SpoIIAA-like protein: what makes an antibody fit its greasy groove

The target is a SpoIIAA-like protein from Cytophagales, and the sequence below may be only one of its domains. Its binding site poses a mixed problem. Aromatic and aliphatic side chains form a greasy patch that rewards burying similar groups, but the patch is ringed by acidic and polar side chains and by exposed backbone, which need hydrogen bonds or opposite charge. A binder has to satisfy both at once. The binder here is an antibody Fv. All structures are modelled, and the binding verdicts are computed from those modelled interfaces; nothing has been measured.

Target sequence: MEAYKSTFQTIRVYEDLKLLAKEWTTDTEYMSEQKFKEEVEKIAEVAEKYKVEKFHDNTTNFLFPISPELQTWVNESIFTRFIGAGLRKYALIVSKEMIAQLSIEQTMEEDNASSFQVKYFDSPEKASEWLQS
Starting design: VH: EVQLQESGPSLVKPSQTLSLTCSVTGDSIVLYTWSWIRKFPGNKLEYMGYIAFNLQTFYHPSLKSRISITRDTSKNQYYLQLNSVTTEDTATYYCARDSLEYWGQGTSVTVSS VL: DIVLTQSPATLSVTPGDSVSLSCRASQSIENKLHWYQQKSHESPRLLIKYASERLSGIPSRFSGSGSGTDFTLSINSVETEDFGMYFCQQSRERLYTFGGGTKLEIK

A model of the two together, with the target as the first chain:
């Protein structure tokens, strides 16, 4: 069911799967930093409300530039809330051009130093398959 | 505690590609933004660019045509590639995390024929 | 590019003296100015973030002030371990830039 929709993103929750699926829009190109913070706080609220364990995050249309400073804020203020909600698997769907920034072994990696696993995909369908395994 | 360590050649010939590795221990590289910075002779620091959690990259405009920053999560490493170097690329190269609060010790690179 | 101009280029002082280092930005950077120390053969060490926020573990003799275009790093009662290079850096834009540095040296 659609849990949240704005100009910048749509968030759907599949409660039986403990899955949060979200898509960003190209309007993110014109988003302010403050609006970005508001939007990611909404993701955290939804994740907490439904106790989601899996993220399907389609970032192929996400055009807002993330600075290192803003990434620090996300790590400290947002990812901690995802962990608290129960997040275990985070699938990021990125463009084929962005996948080229990774080694071929990236798709086999699991992050054992954090509370959840992260994998990168250029296919929403392969991301869904990984989240179900 | 997180630690960063640069490695690569100390001498590169003009027109070649400079390739450096940043090895990270004490934490995973996945969730953070990873930067390269260089210090020229004469103590001038230049921010070269970063790779972010969502794989966005940002590059210094003067380097954009010849720089690439990539990562390999399985090795917990990220990389700098700088093509077509000249003697003006002679510098100490540093890797750094996020808001530049953790730095590697630096690696000196000389570009000379 | 946002240019940061540091002055003076060199400060020669005796341990126990109090000093101020200046960093001036070519345009307003709000409070997004950070100070680093770099000693010989070491990497830069972040001292102060956001103009005035001292990092944990940094001695209280270091303080930062300013906003907009004019920023100051103050060191009250310089100790022998404080000698070295000091750089300012702005994060107002993704293209981070650094000042040219101030060398703090023993008189």
């Amino acid at each position: 069911m659609e849990a949240y929709k704005s100009t910048f993103q749509t968030i759907r929750v599949y409660e039986d799967l403990k899955l949060l699926a979200k898509e960003w829009t190209t309007d993110t190109e014109y988003m302010s930093e403050q609006k970005f913070k508001e939007e990611v706080e909404k993701i955290a609220e939804v994740a907490e409300k439904y106790k989601v364990e899996k993220f399907h995050d389609n970032t192929t249309n996400f055009l807002f530039p993330i600075s290192p400073e803003l990434q620090t804020w996300v790590n400290e203020s947002i990812f901690t809330r995802f962990i608290g909600a129960g997040l275990r698997k985070y699938a990021l769907i990125v463009s084929k051009e962005m996948i080229a920034q990774l080694s071929i072994e990236q798709t086999m990696e699991e992050d054992n130093a954090s509370s959840f696993q992260v994998k990168y995909f250029d296919s929403p369908e392969k991301a869904s398959e990984w989240l179900q395994s | 505690e997180v630690q960063l360590q640069e490695s690569g050649p100390s001498l590169v010939k003009p027109s070649q590609t400079l390739s450096l590795t940043c090895s990270v221990t004490g934490d995973s590289i996945v969730l953070y933004t990873w930067s390269w910075i260089r210090k020229f002779p004469g103590n001038k620091l230049e921010y070269m660019g970063y790779i972010a959690f969502n794989l966005q990259t940002f590059y210094h405009p003067s380097l954009k045509s010849r720089i690439s920053i990539t990562r390999d999560t399985s090795k917990n490493q990220y990389y700098l590639q700088l093509n077509s170097v000249t003697t003006e690329d002679t510098a100490t190269y540093y890797c750094a995390r996020d808001s530049l609060e953790y730095w590697g010790q630096g690696t000196s690179v000389t570009v000379s024929s | 590019d946002i240019v940061l101009t540091q002055s003076p280029a060199t400060l020669s002082v005796t341990p126990g003296d109090s000093v101020s280092l200046s960093c001036r930005a070519s345009q307003s950077i709000e409070n997004k100015l950070h100070w680093y120390q770099q000693k010989s053969h070491e990497s830069p060490r972040l001292l102060i973030k956001y103009a005035s926020e001292r990092l944990s573990g940094i001695p209280s003799r270091f303080s930062g002030s300013g906003s907009g275009t004019d920023f100051t790093l103050s060191i009250n009662s310089v100790e022998t371990e404080d000698f070295g290079m000091y750089f300012c850096q702005q994060s107002r834009e993704r293209l981070y830039t650094f000042g040219g540095g101030t060398k703090l040296e023993i008189k």

Numbering runs sequentially along each chain. H: and L: mark the binder's heavy and light chains; residues without a prefix belong to the target. In the starting model, H:Phe53 in CDR-H2 packs on Phe79, Tyr90, Leu92 and Val118, while H:Leu55 covers Met98, Leu102 and Tyr120. H:Tyr50 and H:Gln56 hydrogen-bond to target backbone, and L:Lys32 forms a salt bridge with Glu69. Each trial changes the best design so far, and a replacement is kept only if predicted binding improves.

1. Trial 1 makes the replacement H:p.Asn54Phe, in CDR-H2. It is predicted to bind worse than the starting design, which stays the best design so far. H:Asn54 only grazes the target's Phe62, Ile66, Leu92, Val94 and Met98, whereas the phenylalanine packs firmly on Thr59, Phe62, Ile66 and Leu92. The added greasy contact would suggest a gain, so the contacts do not explain this result.

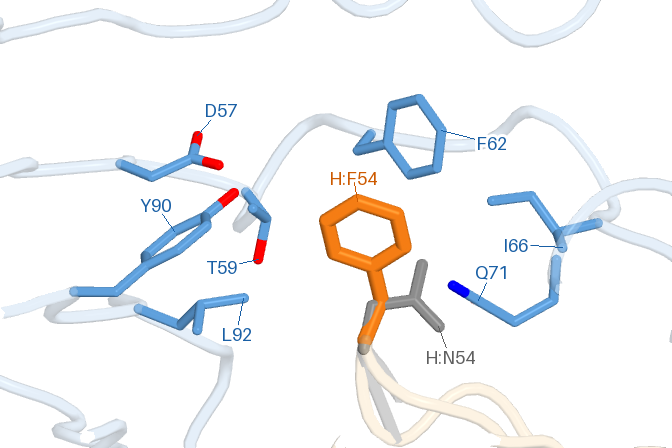
Close-up of H:p.Asn54Phe, with the old side chain gray, the new one orange and target residues, including Phe62, Ile66 and Leu92, blue. Only one of the repeated predictions is pictured each time, with dashes for its possible hydrogen bonds; the text follows the consensus of the predictions, so the two can differ.

2. Trial 2 tests H:p.Phe53Leu, one position earlier in CDR-H2. The replacement is computed to be highly unfavorable and is dropped. The phenylalanine touches Phe79, Tyr90, Leu92 and Val118; the leucine keeps only Phe79 and Leu92. The backbone hydrogen bond from position 53 to Tyr120 survives, so the loss probably lies in the side chain: leucine is smaller and not aromatic, and seems to fill this greasy pocket less well.

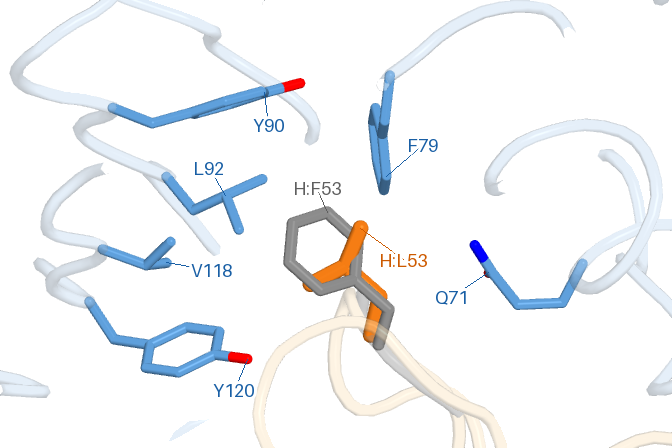
Close-up of H:p.Phe53Leu beside target Phe79, Tyr90, Leu92, Val118 and Tyr120.

3. Trial 3 combines H:p.Ala52Asn in CDR-H2 with H:p.Asp98Gly in CDR-H3. The pair is predicted to be advantageous and becomes the best design so far. H:Ala52 has no steady target contact, while the asparagine side chain hydrogen-bonds to the backbone of Ile66 and to Gln71. H:Asp98 gives up its hydrogen bond to Thr72, and the glycine merely brushes Pro68 and Thr72. The new polar contacts at position 52 may outweigh that loss, but the two replacements are not separated.

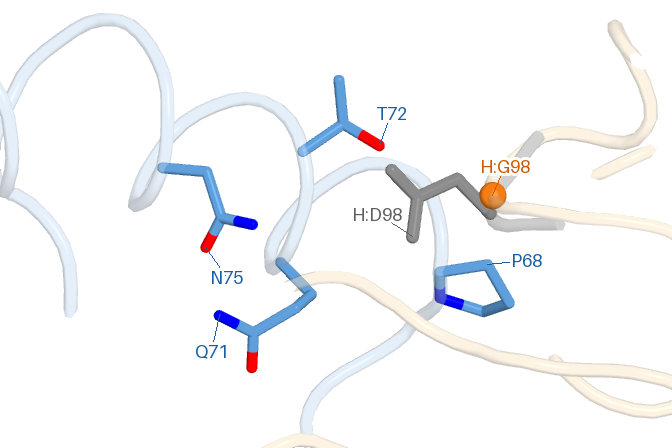
Close-up of H:p.Asp98Gly near target Pro68, Gln71, Thr72 and Asn75.

4. Trial 4 pairs H:p.Val30Leu in CDR-H1 with H:p.Asn54Phe, the replacement from trial 1. Together they bring a predicted gain, and both are carried forward. H:Leu30 still packs on Val118 and adds Tyr120; H:Phe54 packs on Ile66, Gln71 and Leu92. More buried greasy surface is a plausible reason. H:Phe54 may now benefit from its new partner or from the changes kept in trial 3; the trial cannot tell which.

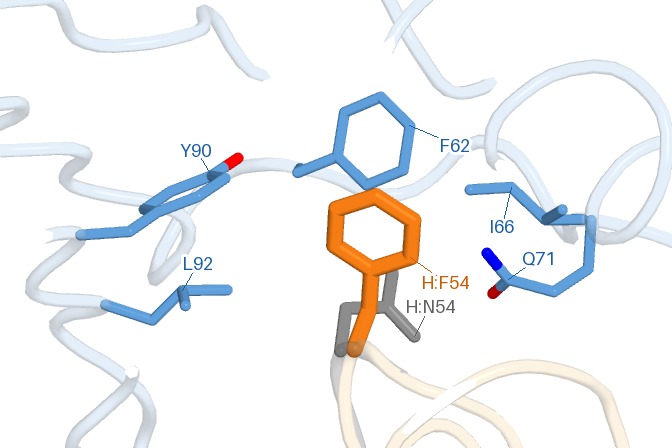
Close-up of H:p.Asn54Phe in the new background, with target Phe62, Ile66, Gln71, Tyr90 and Leu92.

5. Trial 5 makes H:p.Leu31Ser in CDR-H1. Predicted binding is essentially unchanged, so the best design so far keeps its leucine. H:Leu31 packs on Phe79, and the small, polar serine has only a glancing contact with Asn75. Since losing the greasy contact costs so little, the leucine side chain probably contributes little here.

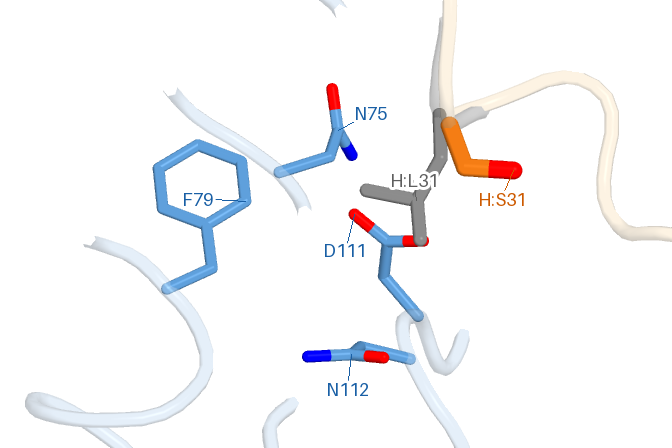
Close-up of H:p.Leu31Ser with target Asn75, Phe79, Asp111 and Asn112.

6. Trial 6 places a larger residue in CDR-H1 with H:p.Thr33Tyr. It is predicted to be strongly damaging and is not kept. H:Thr33 packs on Pro68; with tyrosine, the model no longer settles on a trustworthy placement, so its new contacts cannot be read. Tyrosine is much bulkier than threonine, and crowding against the target is a likely cause.

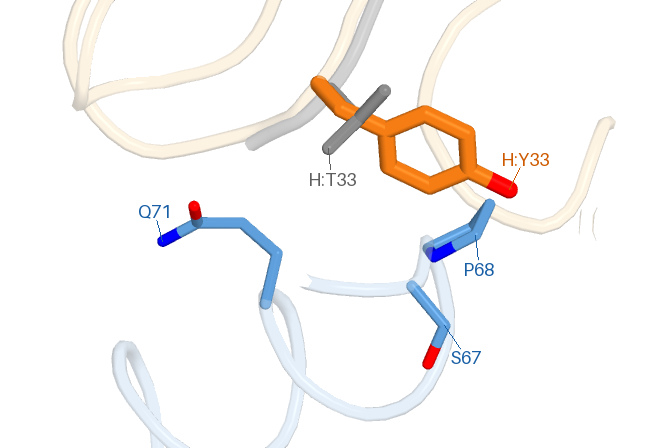
Close-up of H:p.Thr33Tyr near target Ser67, Pro68 and Gln71.

7. Trial 7 swaps one greasy side chain for another with H:p.Leu30Ile, in CDR-H1. The replacement is predicted to be tolerated, with binding about the same, and the leucine stays. Isoleucine still packs on Val118 but loses Tyr120, which H:Arg71 now packs on instead. The two side chains are equal in size and both greasy, which fits the small effect.

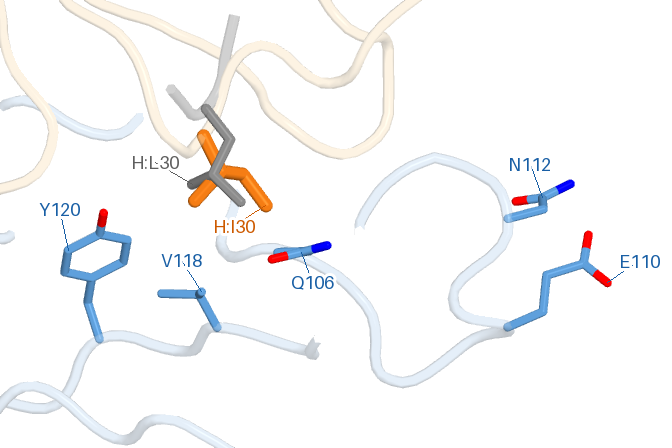
Close-up of H:p.Leu30Ile with target Gln106, Glu110, Asn112, Val118 and Tyr120.

8. Trial 8 joins H:p.Tyr32Leu in CDR-H1 to H:p.Asn52Val in CDR-H2. Predicted binding is greatly reduced, and neither is kept. H:Leu32 gains packing on Thr72 and Asn75, where the tyrosine only skims Gln71 and Asn75. H:Val52 packs on Ile66 and Gln71 but, having no polar side chain, cannot keep the asparagine's hydrogen bond to the backbone of Ile66. That loss may matter, though the share of each replacement is unknown.

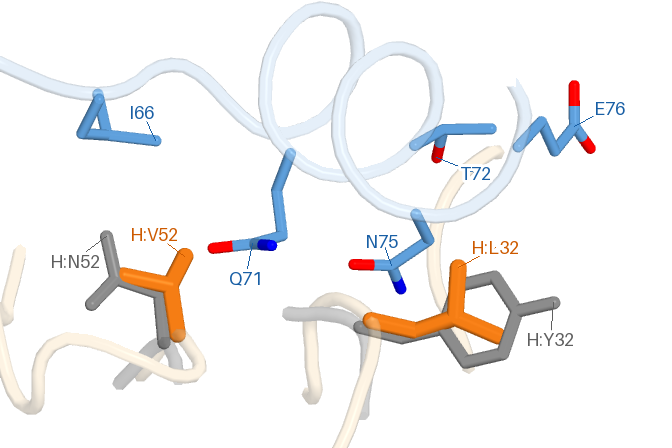
Close-up of H:p.Tyr32Leu and H:p.Asn52Val with target Ile66, Gln71, Thr72, Asn75 and Glu76.

9. Trial 9 combines H:p.Thr33Glu in CDR-H1 with H:p.Leu55Val in CDR-H2. The pair is computed to be very unfavorable and is set aside. H:Glu33 keeps Pro68, adds Gln71 and hydrogen-bonds to Thr72, yet H:Asn52 loses its hydrogen bond to the Ile66 backbone. H:Val55 still touches Met98, Leu102 and Tyr120. The longer side chain at position 33 may disturb its surroundings, but the smaller valine could also contribute.

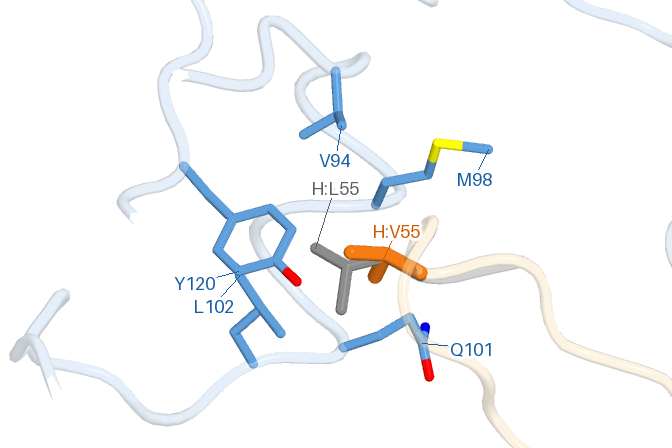
Close-up of H:p.Leu55Val with target Val94, Met98, Gln101, Leu102 and Tyr120.

10. Trial 10 returns to H:p.Phe53Leu and adds L:p.Tyr96Gly in CDR-L3. The combination is predicted to bind worse, and the best design so far stands. H:Leu53 again loses Tyr90 and Val118, along with a backbone hydrogen bond to Gln71. L:Tyr96 packs on Pro68 and Glu69 and hydrogen-bonds to Glu69; glycine, with no side chain, makes no steady contact. Both changes strip away contacts, and their costs cannot be divided.

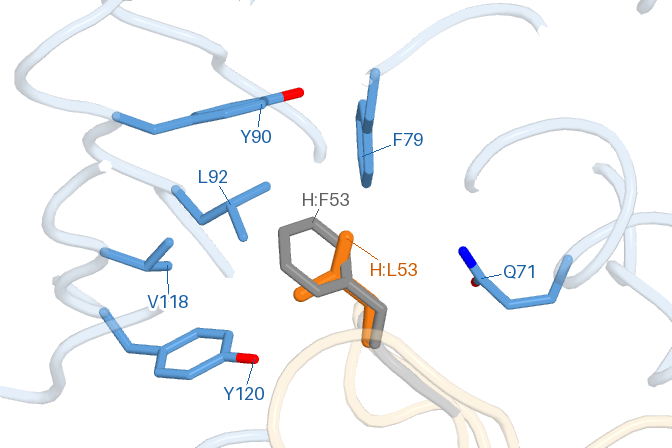
Close-up of H:p.Phe53Leu in the later background, with target Gln71, Phe79, Tyr90, Leu92, Val118 and Tyr120.

11. Trial 11 introduces H:p.Thr33Ile in CDR-H1 and H:p.Thr57Lys in CDR-H2. A large predicted loss follows, and both are discarded. H:Ile33 packs on Pro68 and Gln71, and H:Lys57 turns a faint touch on Gln101 into packing and a hydrogen bond. These extra contacts do not rescue the design. Isoleucine is larger than threonine, so crowding at position 33 is again possible, but the lysine is not cleared.

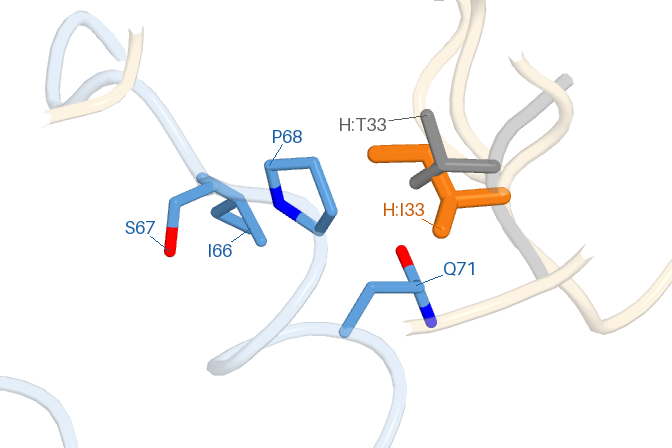
Close-up of H:p.Thr33Ile with target Ile66, Ser67, Pro68 and Gln71.

12. Trial 12 makes H:p.Trp34Gly, in CDR-H1. It is predicted to bind better and becomes the best design so far. Neither residue has a steady target contact, so any effect must be indirect. Elsewhere, H:Leu31 reaches Ala113, H:Tyr50 packs on Ser67 and H:Ser99 hydrogen-bonds to Thr72, while H:Leu30 loses Tyr120 and H:Phe54 loses Gln71. These small shifts do not clearly explain the gain, and whether the antibody folds as well without the tryptophan is untested.

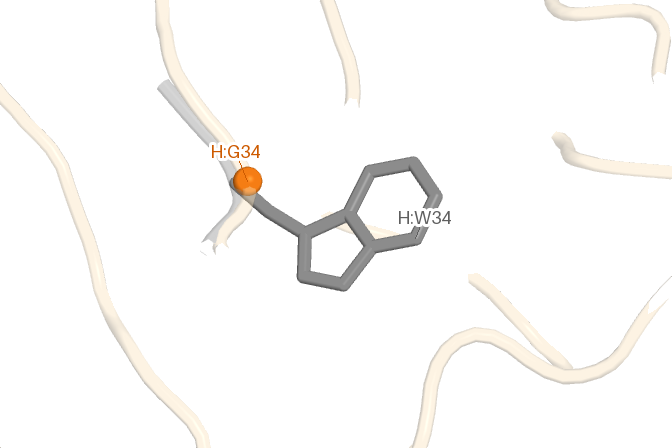
Close-up of H:p.Trp34Gly, with no target residue close enough to be drawn.

13. Trial 13 changes two neighbors in CDR-H2, H:p.Phe53Val and H:p.Leu55Phe. The pair is predicted to be severely damaging and is rejected. H:Val53 gives up Phe79, Tyr90, Leu92 and Val118, packing only on Gln71. H:Phe55 holds the same partners as leucine: Met98, Leu102 and Tyr120. The small valine probably leaves the greasy pocket underfilled, although the bulkier phenylalanine may also do harm.

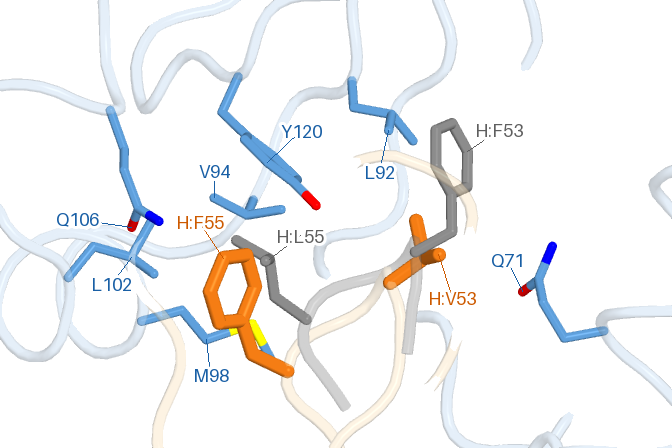
Close-up of H:p.Phe53Val and H:p.Leu55Phe with target Gln71, Leu92, Met98, Leu102 and Tyr120.

14. Trial 14 pairs H:p.Leu30Asn in CDR-H1 with H:p.Phe54Leu in CDR-H2. Predicted binding is reduced, and the best design so far remains in place. H:Leu30 packs on Asn112 and Val118, but the polar asparagine only grazes Tyr120. H:Leu54 packs on Phe62 and Ile66, losing Leu92, and the unchanged H:Phe53 loses Tyr90 and Val118. Less greasy burial is a reasonable explanation for the pair as a whole.

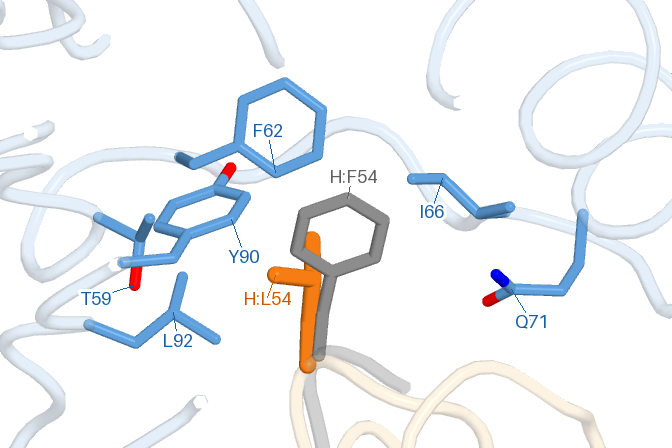
Close-up of H:p.Phe54Leu with target Thr59, Phe62, Ile66, Gln71, Tyr90 and Leu92.

The overall best is the design from trial 12, predicted to bind far better than the start. It carries H:Leu30, H:Gly34, H:Asn52, H:Phe54 and H:Gly98.

Final design: VH: EVQLQESGPSLVKPSQTLSLTCSVTGDSILLYTGSWIRKFPGNKLEYMGYINFFLQTFYHPSLKSRISITRDTSKNQYYLQLNSVTTEDTATYYCARGSLEYWGQGTSVTVSS VL: DIVLTQSPATLSVTPGDSVSLSCRASQSIENKLHWYQQKSHESPRLLIKYASERLSGIPSRFSGSGSGTDFTLSINSVETEDFGMYFCQQSRERLYTFGGGTKLEIK

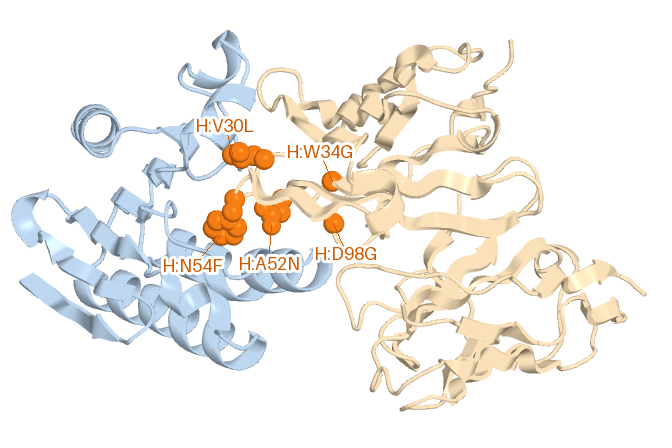
The whole final complex, target pale blue and binder pale orange, with the side chains that differ from the start as orange spheres.

What this target wants from a binder

The predictions favor a large aromatic side chain at H:53, buried among Phe79, Tyr90, Leu92 and Val118. Leucine alone is much worse there, and valine also fails, though in company. At H:30 they favor a greasy side chain: leucine and isoleucine are about equal, while asparagine appears only in a losing pair. Phenylalanine at H:54 depends on context, losing alone in the starting design but belonging to a winning pair later.

Position H:33 seems to want something small. Tyrosine is strongly damaging by itself, and glutamate and isoleucine both appear in losing pairs. At H:52, asparagine offers a hydrogen bond to the Ile66 backbone that alanine and valine cannot, though every test there includes a second change. Leucine at H:55 is the safe choice, since valine and phenylalanine occur only in failing pairs. H:31 is forgiving.

Around the acidic Glu33 and Glu69, the best model uses the positive charge of L:Lys32 and hydrogen bonds from L:Tyr50 and L:Ser91. These are sensible to keep, but no trial tests them directly. The benefit of glycine at H:34 remains unexplained. Above all, the predictions warn against counting contacts: several replacements gain them and still lose predicted binding.